# Design review: a minibinder against RPUSD4

The target is mitochondrial pseudouridylate synthase RPUSD4.

Target sequence: MAEKIISNKSNLQILHEDNHIIVINKRVGDIVQGDKTGDKPLSEIVKEYIKDKYEKPGEVFLGVVHRLDRPTTGIVVFAKTSKALERLNKMFSERETNKTYWAIVKNKTPKNEDNLIHFLKRNEKNNTSKAHLKEVPESKKASLDYKIIKELNNYFALEINLHTGRHHQIRAQLQAIGSPIKGDLKYGFDRSNPDGGIHLHARKLAFVHPVSKEKIEIIAPTPNDVIWNAV

Starting binder sequence: QTLAEYDARERARAIRAARRALRRGDKDELVQAAAGLLNAANPGYAEVPSREDLTPEERRLVRRLWKLAREKGGYDPLDPRDYDDLP

This is the structural model for those sequences.
């Protein structure tokens, strides 16, 4: 049984840090911001890291601009200044970033590459989203591109470019085409992963730096496991 | 409590924080309150917050919060001094 690594201020995987932003490679089980469980969020762990590193005597400013699902891994950007937070909030909420995910599926997708368009409706009672081909009441349009980037012995690795960011979007849309993500019991995979995660990874994020205005690109290495290492 | 009730309470809490920040006028509180509105409107494990998830009132609050924060911070996207903070 694979042991989940518990994030703390001493073991964060920092992909990039400057005066205005800090970028973390999120682990399975980290929650980005507080939720109903009351578990300590990654945002508080990052504040502890900054407090120690820079020996700050008071409260540390840190802004949450986006989130990943608890079982998902990969890139999360935090703002270290209010200037960066305001600019990143606008940029992310207006979809001015380029987000690339990697996913592992067992059932080959119907096509080697495609644009998926669905209408996602949340079921708040069980915290899921269902993907519909046609618009239904209270649904929201969801769009992504995928392509197969590698055929593994028993799996396919997909590269996914998001155009929208709806609740559980990738998980719901891949289920809808018959290719659920490895480990994703909630969305139709038949077996959990040992660490409780799913094989969905926020691989690459490209955006305009909120202060310097230069384009930057962050790439998160995949978790060290047999499946990800074969990609 | 249900997930829907929890989410509704979080949205209400974010609105109260936004109104408090507007009264106090502190730049950091104003920007954090705007982030709080965006995050509360996109409950669960949403991967990207979207302004589409905001009610018209919440959108107006976010705009007011950002506008006042810019006034308090002297933000000017054409001012070269905004770039002096980078290493």
């Amino acid at each position: 049984m694979a042991e989940k690594i518990i994030s703390n201020k001493s073991n964060l995987q920092i992909l990039h840090e400057d005066n205005h932003i800090i970028v973390i490679n999120k682990r399975v089980g980290d929650i980005v911001q507080g939720d109903k469980t009351g578990d300590k969020p990654l945002s508080e762990i990052v504040k502890e890291y900054i407090k120690d590193k820079y020996e700050k005597p008071g409260e540390v400013f840190l802004g949450v601009v986006h989130r990943l699902d608890r079982p998902t891994t990969g890139i999360v950007v935090f703002a270290k200044t209010s200037k960066a937070l305001e600019r990143l909030n606008k940029m992310f909420s207006e979809r001015e970033t380029n987000k690339t995910y990697w996913a592992i599926v067992k059932n080959k997708t119907p096509k080697n590459e495609d644009n998926l368009i669905h209408f996602l409706k949340r079921n708040e009672k069980n915290n899921t989203s269902k993907a519909h081909l046609k618009e239904v009441p209270e649904s929201k349009k969801a769009s992504l591109d995928y392509k197969i980037i590698k055929e593994l012995n028993n799996y396919f690795a997909l590269e996914i470019n998001l155009h929208t960011g709806r609740h559980h979007q990738i998980r719901a849309q891949l289920q809808a085409i018959g290719s659920p993500i490895k480990g994703d019991l909630k969305y139709g995979f038949d077996r959990s992963n040992p660490d409780g995660g799913i094989h969905l990874h926020a691989r690459k994020l490209a955006f305009v730096h909120p202060v310097s205005k230069e384009k930057i690109e962050i790439i998160a290495p995949t978790p060290n496991d047999v499946i990800w290492n074969a990609v | 409590q249900t997930l829907a009730e929890y989410d509704a309470r979080e949205r209400a809490r974010a609105i109260r924080a936004a109104r408090r920040a507007l009264r106090r006028g502190d730049k950091d509180e104003l920007v954090q309150a705007a982030a709080g509105l965006l995050n509360a409107a996109n409950p669960g494990y949403a991967e990207v917050p979207s302004r589409e998830d905001l009610t018209p009132e919440e959108r107006r609050l976010v705009r007011r919060l950002w506008k006042l924060a810019r006034e308090k911070g002297g933000y000017d996207p054409l001012d070269p001094r905004d770039y002096d903070d980078l290493p």

Every structure and binding effect described here is a computational prediction, not a measurement.

## A35Y/L38T/Y45E

The A35Y/L38T/Y45E variant's engagement with the target likely fades. In the starting binder, A35 and L38 on helix 2 rest against target L85 and N89 respectively, while loop residue Y45 hydrogen-bonds to target D35 and lies against target D69. The variant cannot be placed reliably on the target, so its contacts are unknown, and no single substitution can take the blame. The starting design remains the baseline, the best design so far, on which the next variant is built.

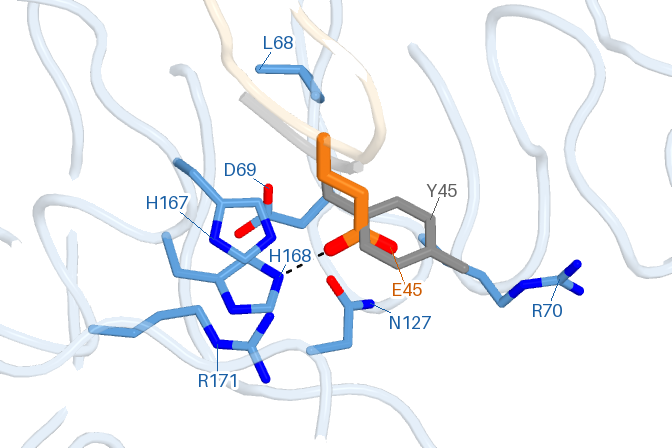
Y45E near target D69, N127 and H167, with the old side chain in gray, the new one in orange and target residues in blue. In every panel, a dashed line is a polar contact in that particular model; some don't hold up in repeat predictions, and the text doesn't count them.

## R70E

Predicted binding, given R70E, stays about level. On binder helix 3, R70 forms a salt bridge with target E86, and glutamate replaces that attraction with a pairing of like charges. Other contacts shift: binder W66 leaves target E86, for example, and binder Y75 meets target K83. Tolerance of a charge reversal suggests that this bridge contributes little. The baseline keeps R70.

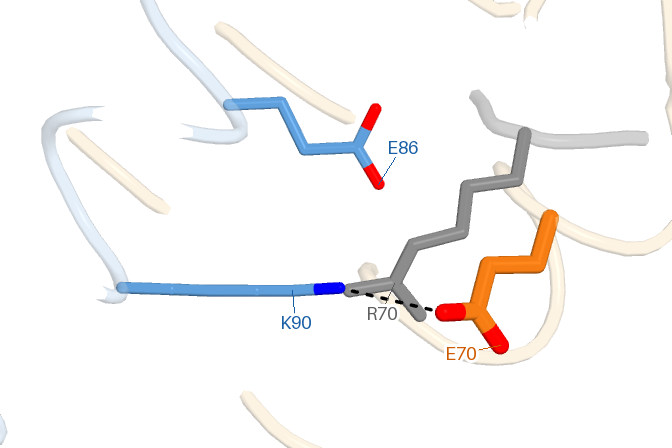
R70E beside target E86 and K90.

## L38F

The binder receives L38F, and the predicted outcome for binding is a large improvement. Leucine at this helix 2 position contacts only target N89, whereas phenylalanine spans target N89 and S93, one helical turn apart. The backbone of binder A35 also gains a hydrogen bond to target N89, and binder V31 reaches target F61. The broad ring plausibly covers more of the target helix and helps seat its neighbors. L38F enters the baseline.

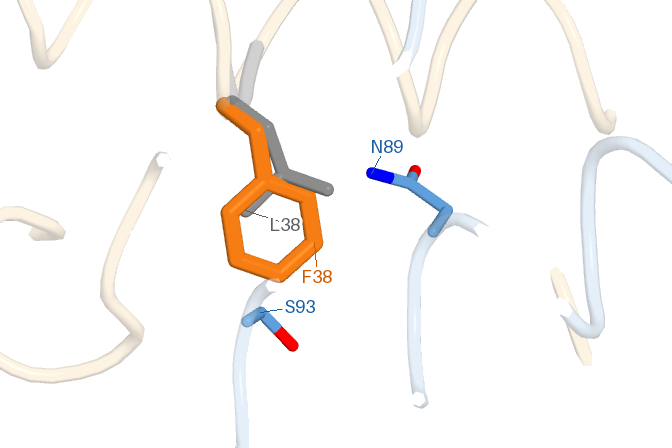
L38F beside target N89 and S93.

## E47D

The binder is altered by E47D, and its modelled grip is kept much as it was. In the loop after helix 2, binder E47 makes backbone-to-backbone hydrogen bonds with target R67 and G165, touches target L68 and hydrogen-bonds to target Y101. The shorter aspartate instead forms a salt bridge with target K99 and rests on target G165. One set of interactions appears to compensate for the other. The baseline retains E47.

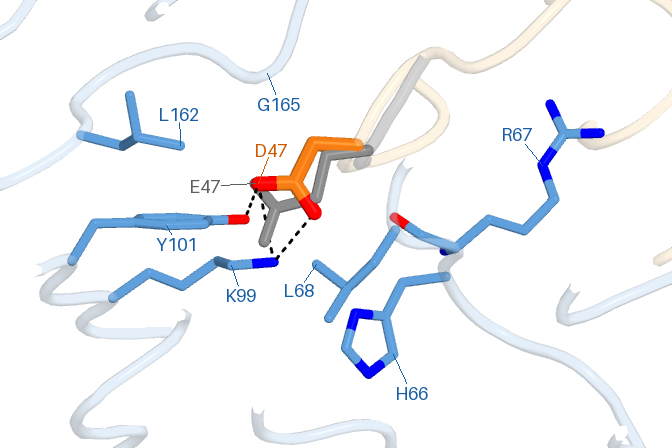
E47D among target R67, K99, Y101 and G165.

## D53S

When D53S is applied, binding is expected to weaken sharply. Binder loop residue D53 forms salt bridges with target K140 and R166. Serine is shorter and neutral, so it can replace neither. The lost charge pairing is a likely cause, although the variant's placement is too uncertain to confirm it. D53 stays.

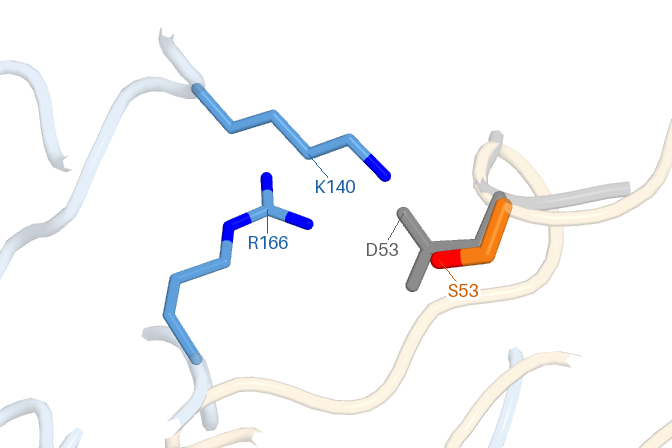
D53S, laid onto the baseline's pose, with target K140 and R166.

## A35H

The A35H variant's engagement with the target likely falls steeply. Binder A35 sits against target L85, with its backbone hydrogen-bonded to target N89. Where helices approach this closely, there may be room for a methyl group but not a ring. That fits the earlier variant containing A35Y, though neither yields a trustworthy arrangement of the complex. The baseline keeps alanine.

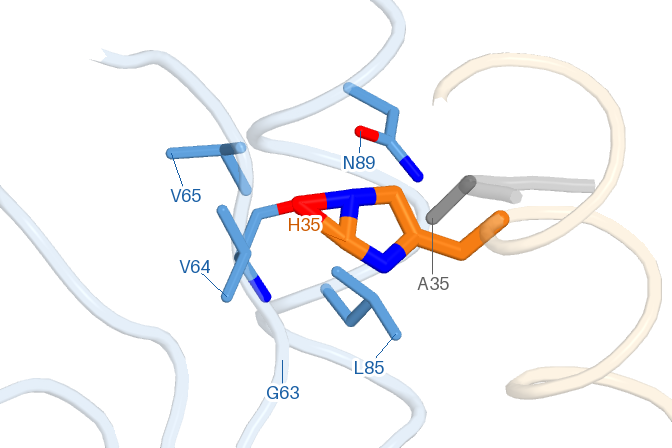
A35H among target V64, L85 and N89.

## F38I

Computed binding, given F38I, drops a long way. Isoleucine only grazes target N89 and does not reach target S93. Binder V31 also loses target F61, binder A35 its hydrogen bond to target N89, and binder N39 its contact with target Q33. Hydrophobicity alone seems insufficient here: a side chain that branches next to the backbone lacks the ring's reach and flat face. F38 is retained.

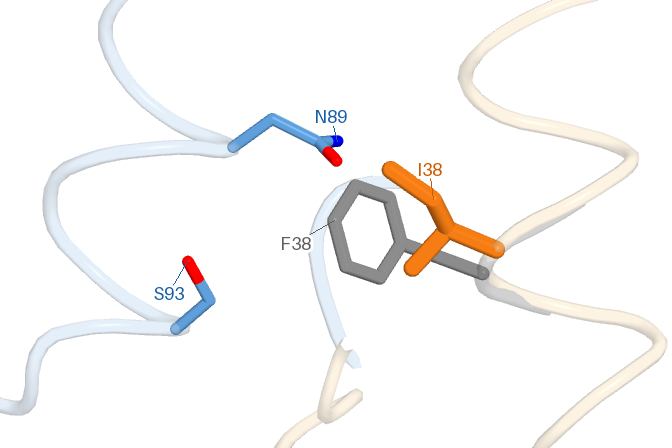
F38I beside target N89 and S93.

## F38N

The substitution F38N is made, and the predicted result is a large decline in binding. No dependable model of the complex emerges, so the new contacts cannot be read. Asparagine is small, polar and a poor helix former, and it probably cannot cover target N89 and S93 as phenylalanine does, even though both are polar themselves. The baseline is unchanged.

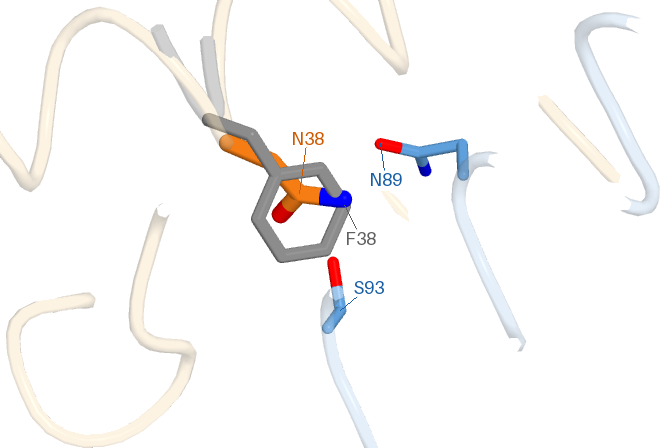
F38N with target N89 and S93.

## N39Y

With the binder altered by N39Y, its predicted grip is loosened. N39 on helix 2 touches target Q33, hydrogen-bonds to the backbone of target V64 and uses its own backbone to bond with target R67. Tyrosine merely leans on target R67, and hydrogen bonds from binder Q1, A35 and Y45 disappear too. The compact amide seems to fit a polar site that a bulky ring cannot satisfy. N39 stays.

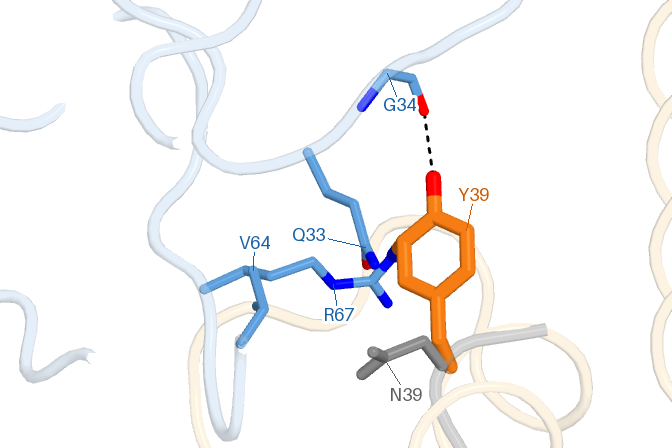
N39Y among target Q33, V64 and R67.

## V48S

When V48S is applied, binding is predicted to strengthen. In the binder loop, valine lies against target F92, K99 and G165 and shares a backbone hydrogen bond with that glycine. Serine trades these contacts for a hydrogen bond to target K99. A small hydroxyl side chain may suit the lysine's surroundings better than a branched hydrocarbon, even though it touches less of the target. V48S joins L38F in the baseline.

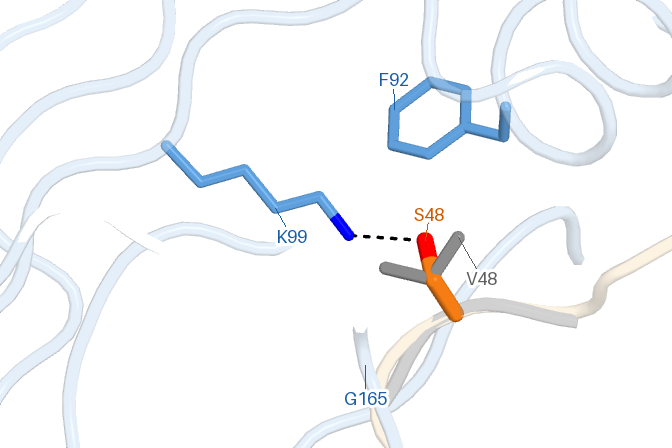
V48S among target F92, K99 and G165.

## F38L

The F38L variant's engagement with the target likely weakens. Restoring leucine preserves contact with target N89 but gives up target S93. Contacts that arrived with phenylalanine also go: binder V31 with target F61, and the backbone of binder A35 with target N89. New contacts at target K83 and E86 apparently do not compensate. The reversal supports the ring's value with S48 present, and F38 remains.

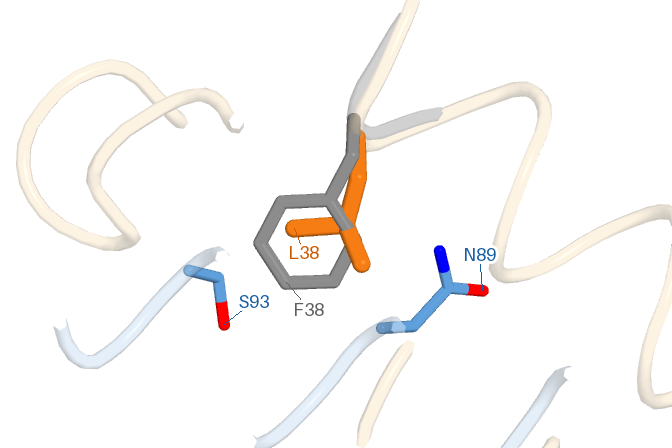
F38L beside target N89 and S93.

## G44Y/E47Q/R70K

Modelled binding, given G44Y/E47Q/R70K, drops sharply. Binder loop residue G44 hardly meets target R122 and H167, while tyrosine lies against both and against target N127. Binder Q47 still touches target Y101 but lacks glutamate's hydrogen bonds to target R67, Y101 and G165. Binder K70 makes no lasting contact, and binder D53 loses its bridge to target R166.

Since R70E is tolerated, the loop substitutions are the likelier cause, but their effects cannot be separated. None of the three is carried forward.

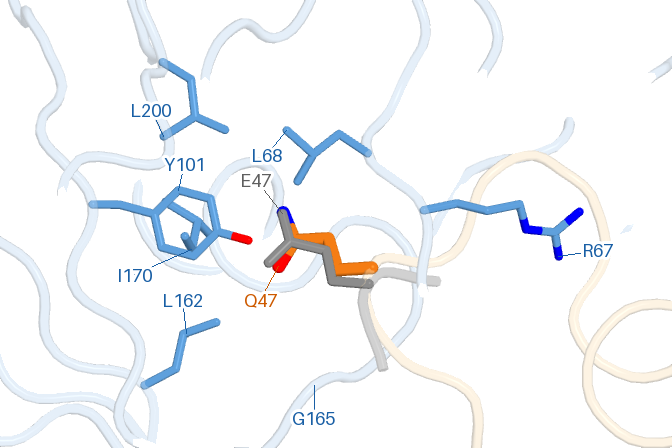
E47Q among target R67, Y101, L162 and G165.

## E47R

The binder takes E47R, and the computed outcome is a large decline in binding. Arginine keeps the backbone hydrogen bond with target R67 and touches target H167, but loses the bonds to target Y101 and G165. It also brings positive charge close to target R122 and K140. Although glutamate has a like-charged neighbor of its own in target D69, reversing the charge appears to cost far more than it relieves. E47 stays.

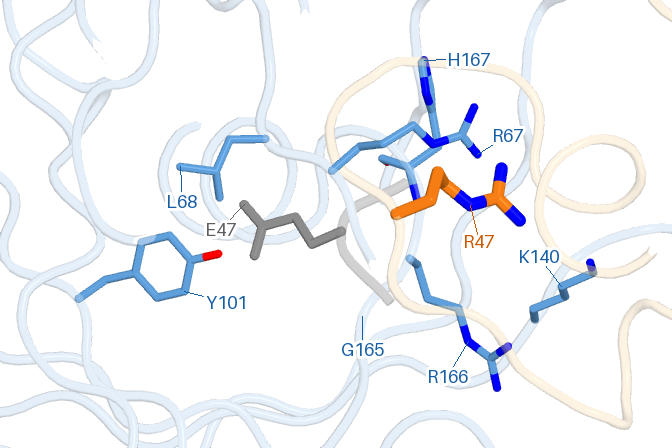
E47R among target R67, Y101, K140 and H167.

## S48T

The binder is altered by S48T, and its grip is expected to loosen. Threonine keeps the hydrogen bond to target K99 and adds contact with target F92 and a backbone bond with target G165. Along the loop, however, binder P43, E47 and R51 lose packing against target R122, Y101 and E94 respectively. Threonine and valine both branch next to the backbone and both trail serine, so that shape may hinder the loop's overall fit. The baseline keeps S48.

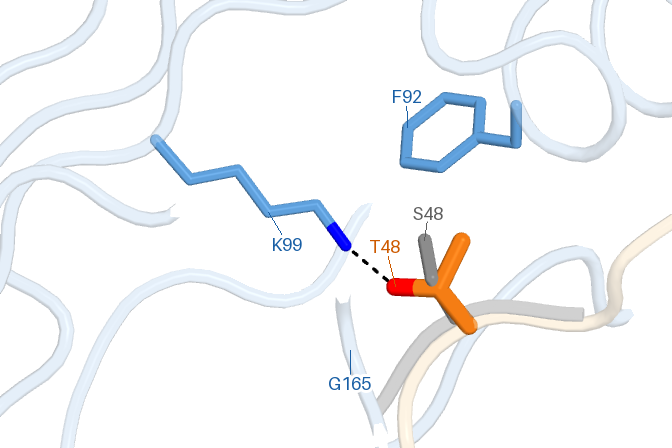
S48T among target F92, K99 and G165.

## E47K

When E47K is applied, predicted binding weakens greatly. The variant finds no reliable position on the target, leaving the fate of glutamate's hydrogen bonds to target R67, Y101 and G165 unknown. With aspartate tolerated and both arginine and lysine heavily penalized, this binder position appears to favor an acid over a base. E47 is retained.

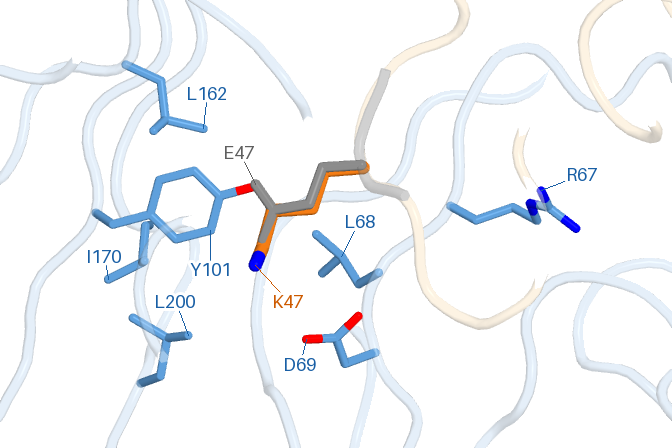
E47K near target R67, D69, Y101 and L162.

## Q32Y

The Q32Y variant's engagement with the target likely diminishes. On binder helix 2, Q32 rests against target F61 and L85 and hydrogen-bonds to the backbone of target L62. Tyrosine preserves all of this and adds packing against target L62. Farther away, binder K27 and W66 lose contact with target S82 and N89 respectively, while contacts form at target K83 and K213. These changes do not clearly explain the decline. Q32 stays.

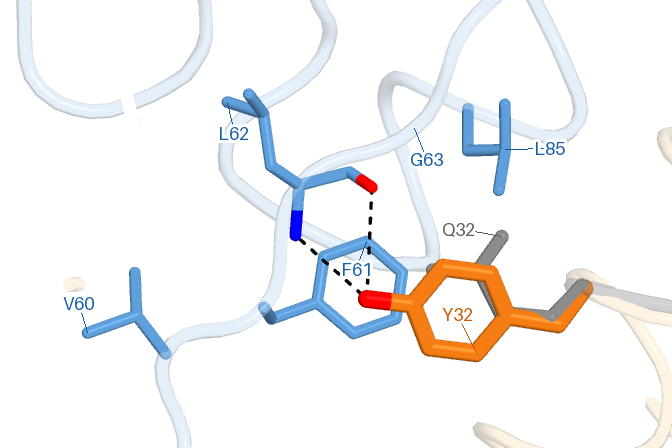
Q32Y among target F61, L62 and L85.

## Q1M/V31A/D76P

Predicted binding, given Q1M/V31A/D76P, rises. At the binder's N-terminus, M1 keeps the backbone hydrogen bond to target K36. On helix 2, binder A31 still touches target S82 and L85 but no longer reaches target F61. In the loop after helix 3, binder D76 only brushes target K83, whereas the backbone of P76 hydrogen-bonds to target R87.

Binder D28 and W66 also gain hydrogen bonds to target S82 and N89 respectively, though binder D82 loses a salt bridge with target K83. Proline may steady its loop, and alanine may let helix 2 settle, but no substitution is tested alone. All three enter the baseline.

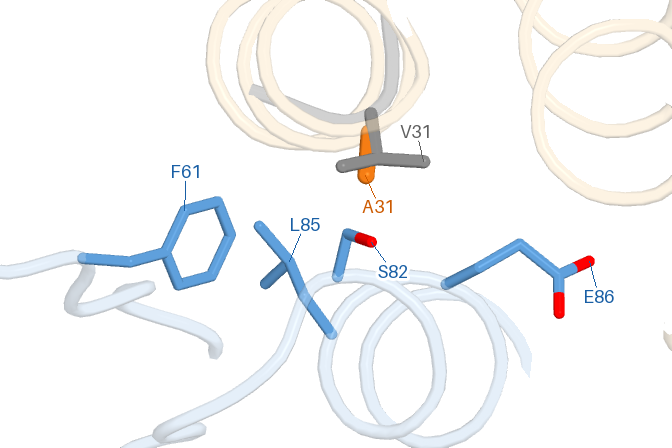
V31A among target F61, S82, L85 and E86.

## Q1M/V31A/L38F/V48S/D76P

The best design of the series carries these five substitutions. It is predicted to bind far better than the starting design, and its interface is modelled with confidence.

Final binder sequence: MTLAEYDARERARAIRAARRALRRGDKDELAQAAAGLFNAANPGYAESPSREDLTPEERRLVRRLWKLAREKGGYPPLDPRDYDDLP

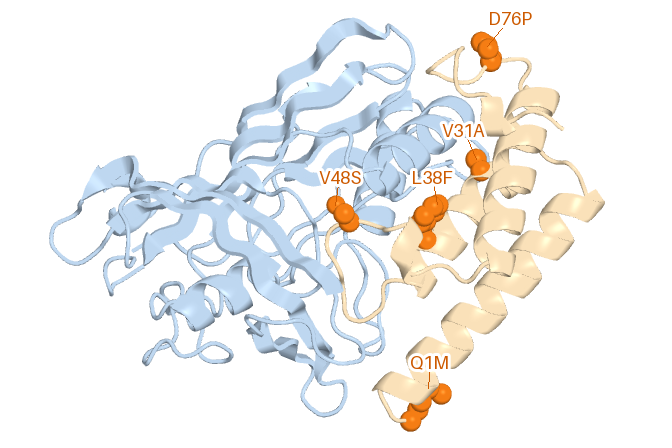
The final complex, with the target in pale blue, the binder in pale orange and the side chains of Q1M/V31A/L38F/V48S/D76P as orange spheres.

## What the target wants from a binder

On binder helix 2, the predictions favor phenylalanine at position 38, lying across target N89 and S93. This is the best-supported preference, since leucine, isoleucine and asparagine all fall short. Around it they favor a small residue at 35 against target L85, and amides at 32 and 39 that hydrogen-bond to the target backbone at L62 and V64.

In the following binder loop, they favor an acid at 47 near target Y101 and K99, serine at 48 to bond with target K99, and aspartate at 53 facing target K140 and R166. Salt bridges are not equally valuable: removing the charge at binder position 53 is very costly in the models, while reversing it at 70 changes little. Binder M1, A31 and P76 are supported only as a group.

The predictions argue against rings at binder positions 32, 35 and 39, smaller side chains at 38, positive charge at 47, branching next to the backbone at 48, and loss of the acid at 53. Added local contact, as with Q32Y and S48T, is not enough reason to keep a substitution.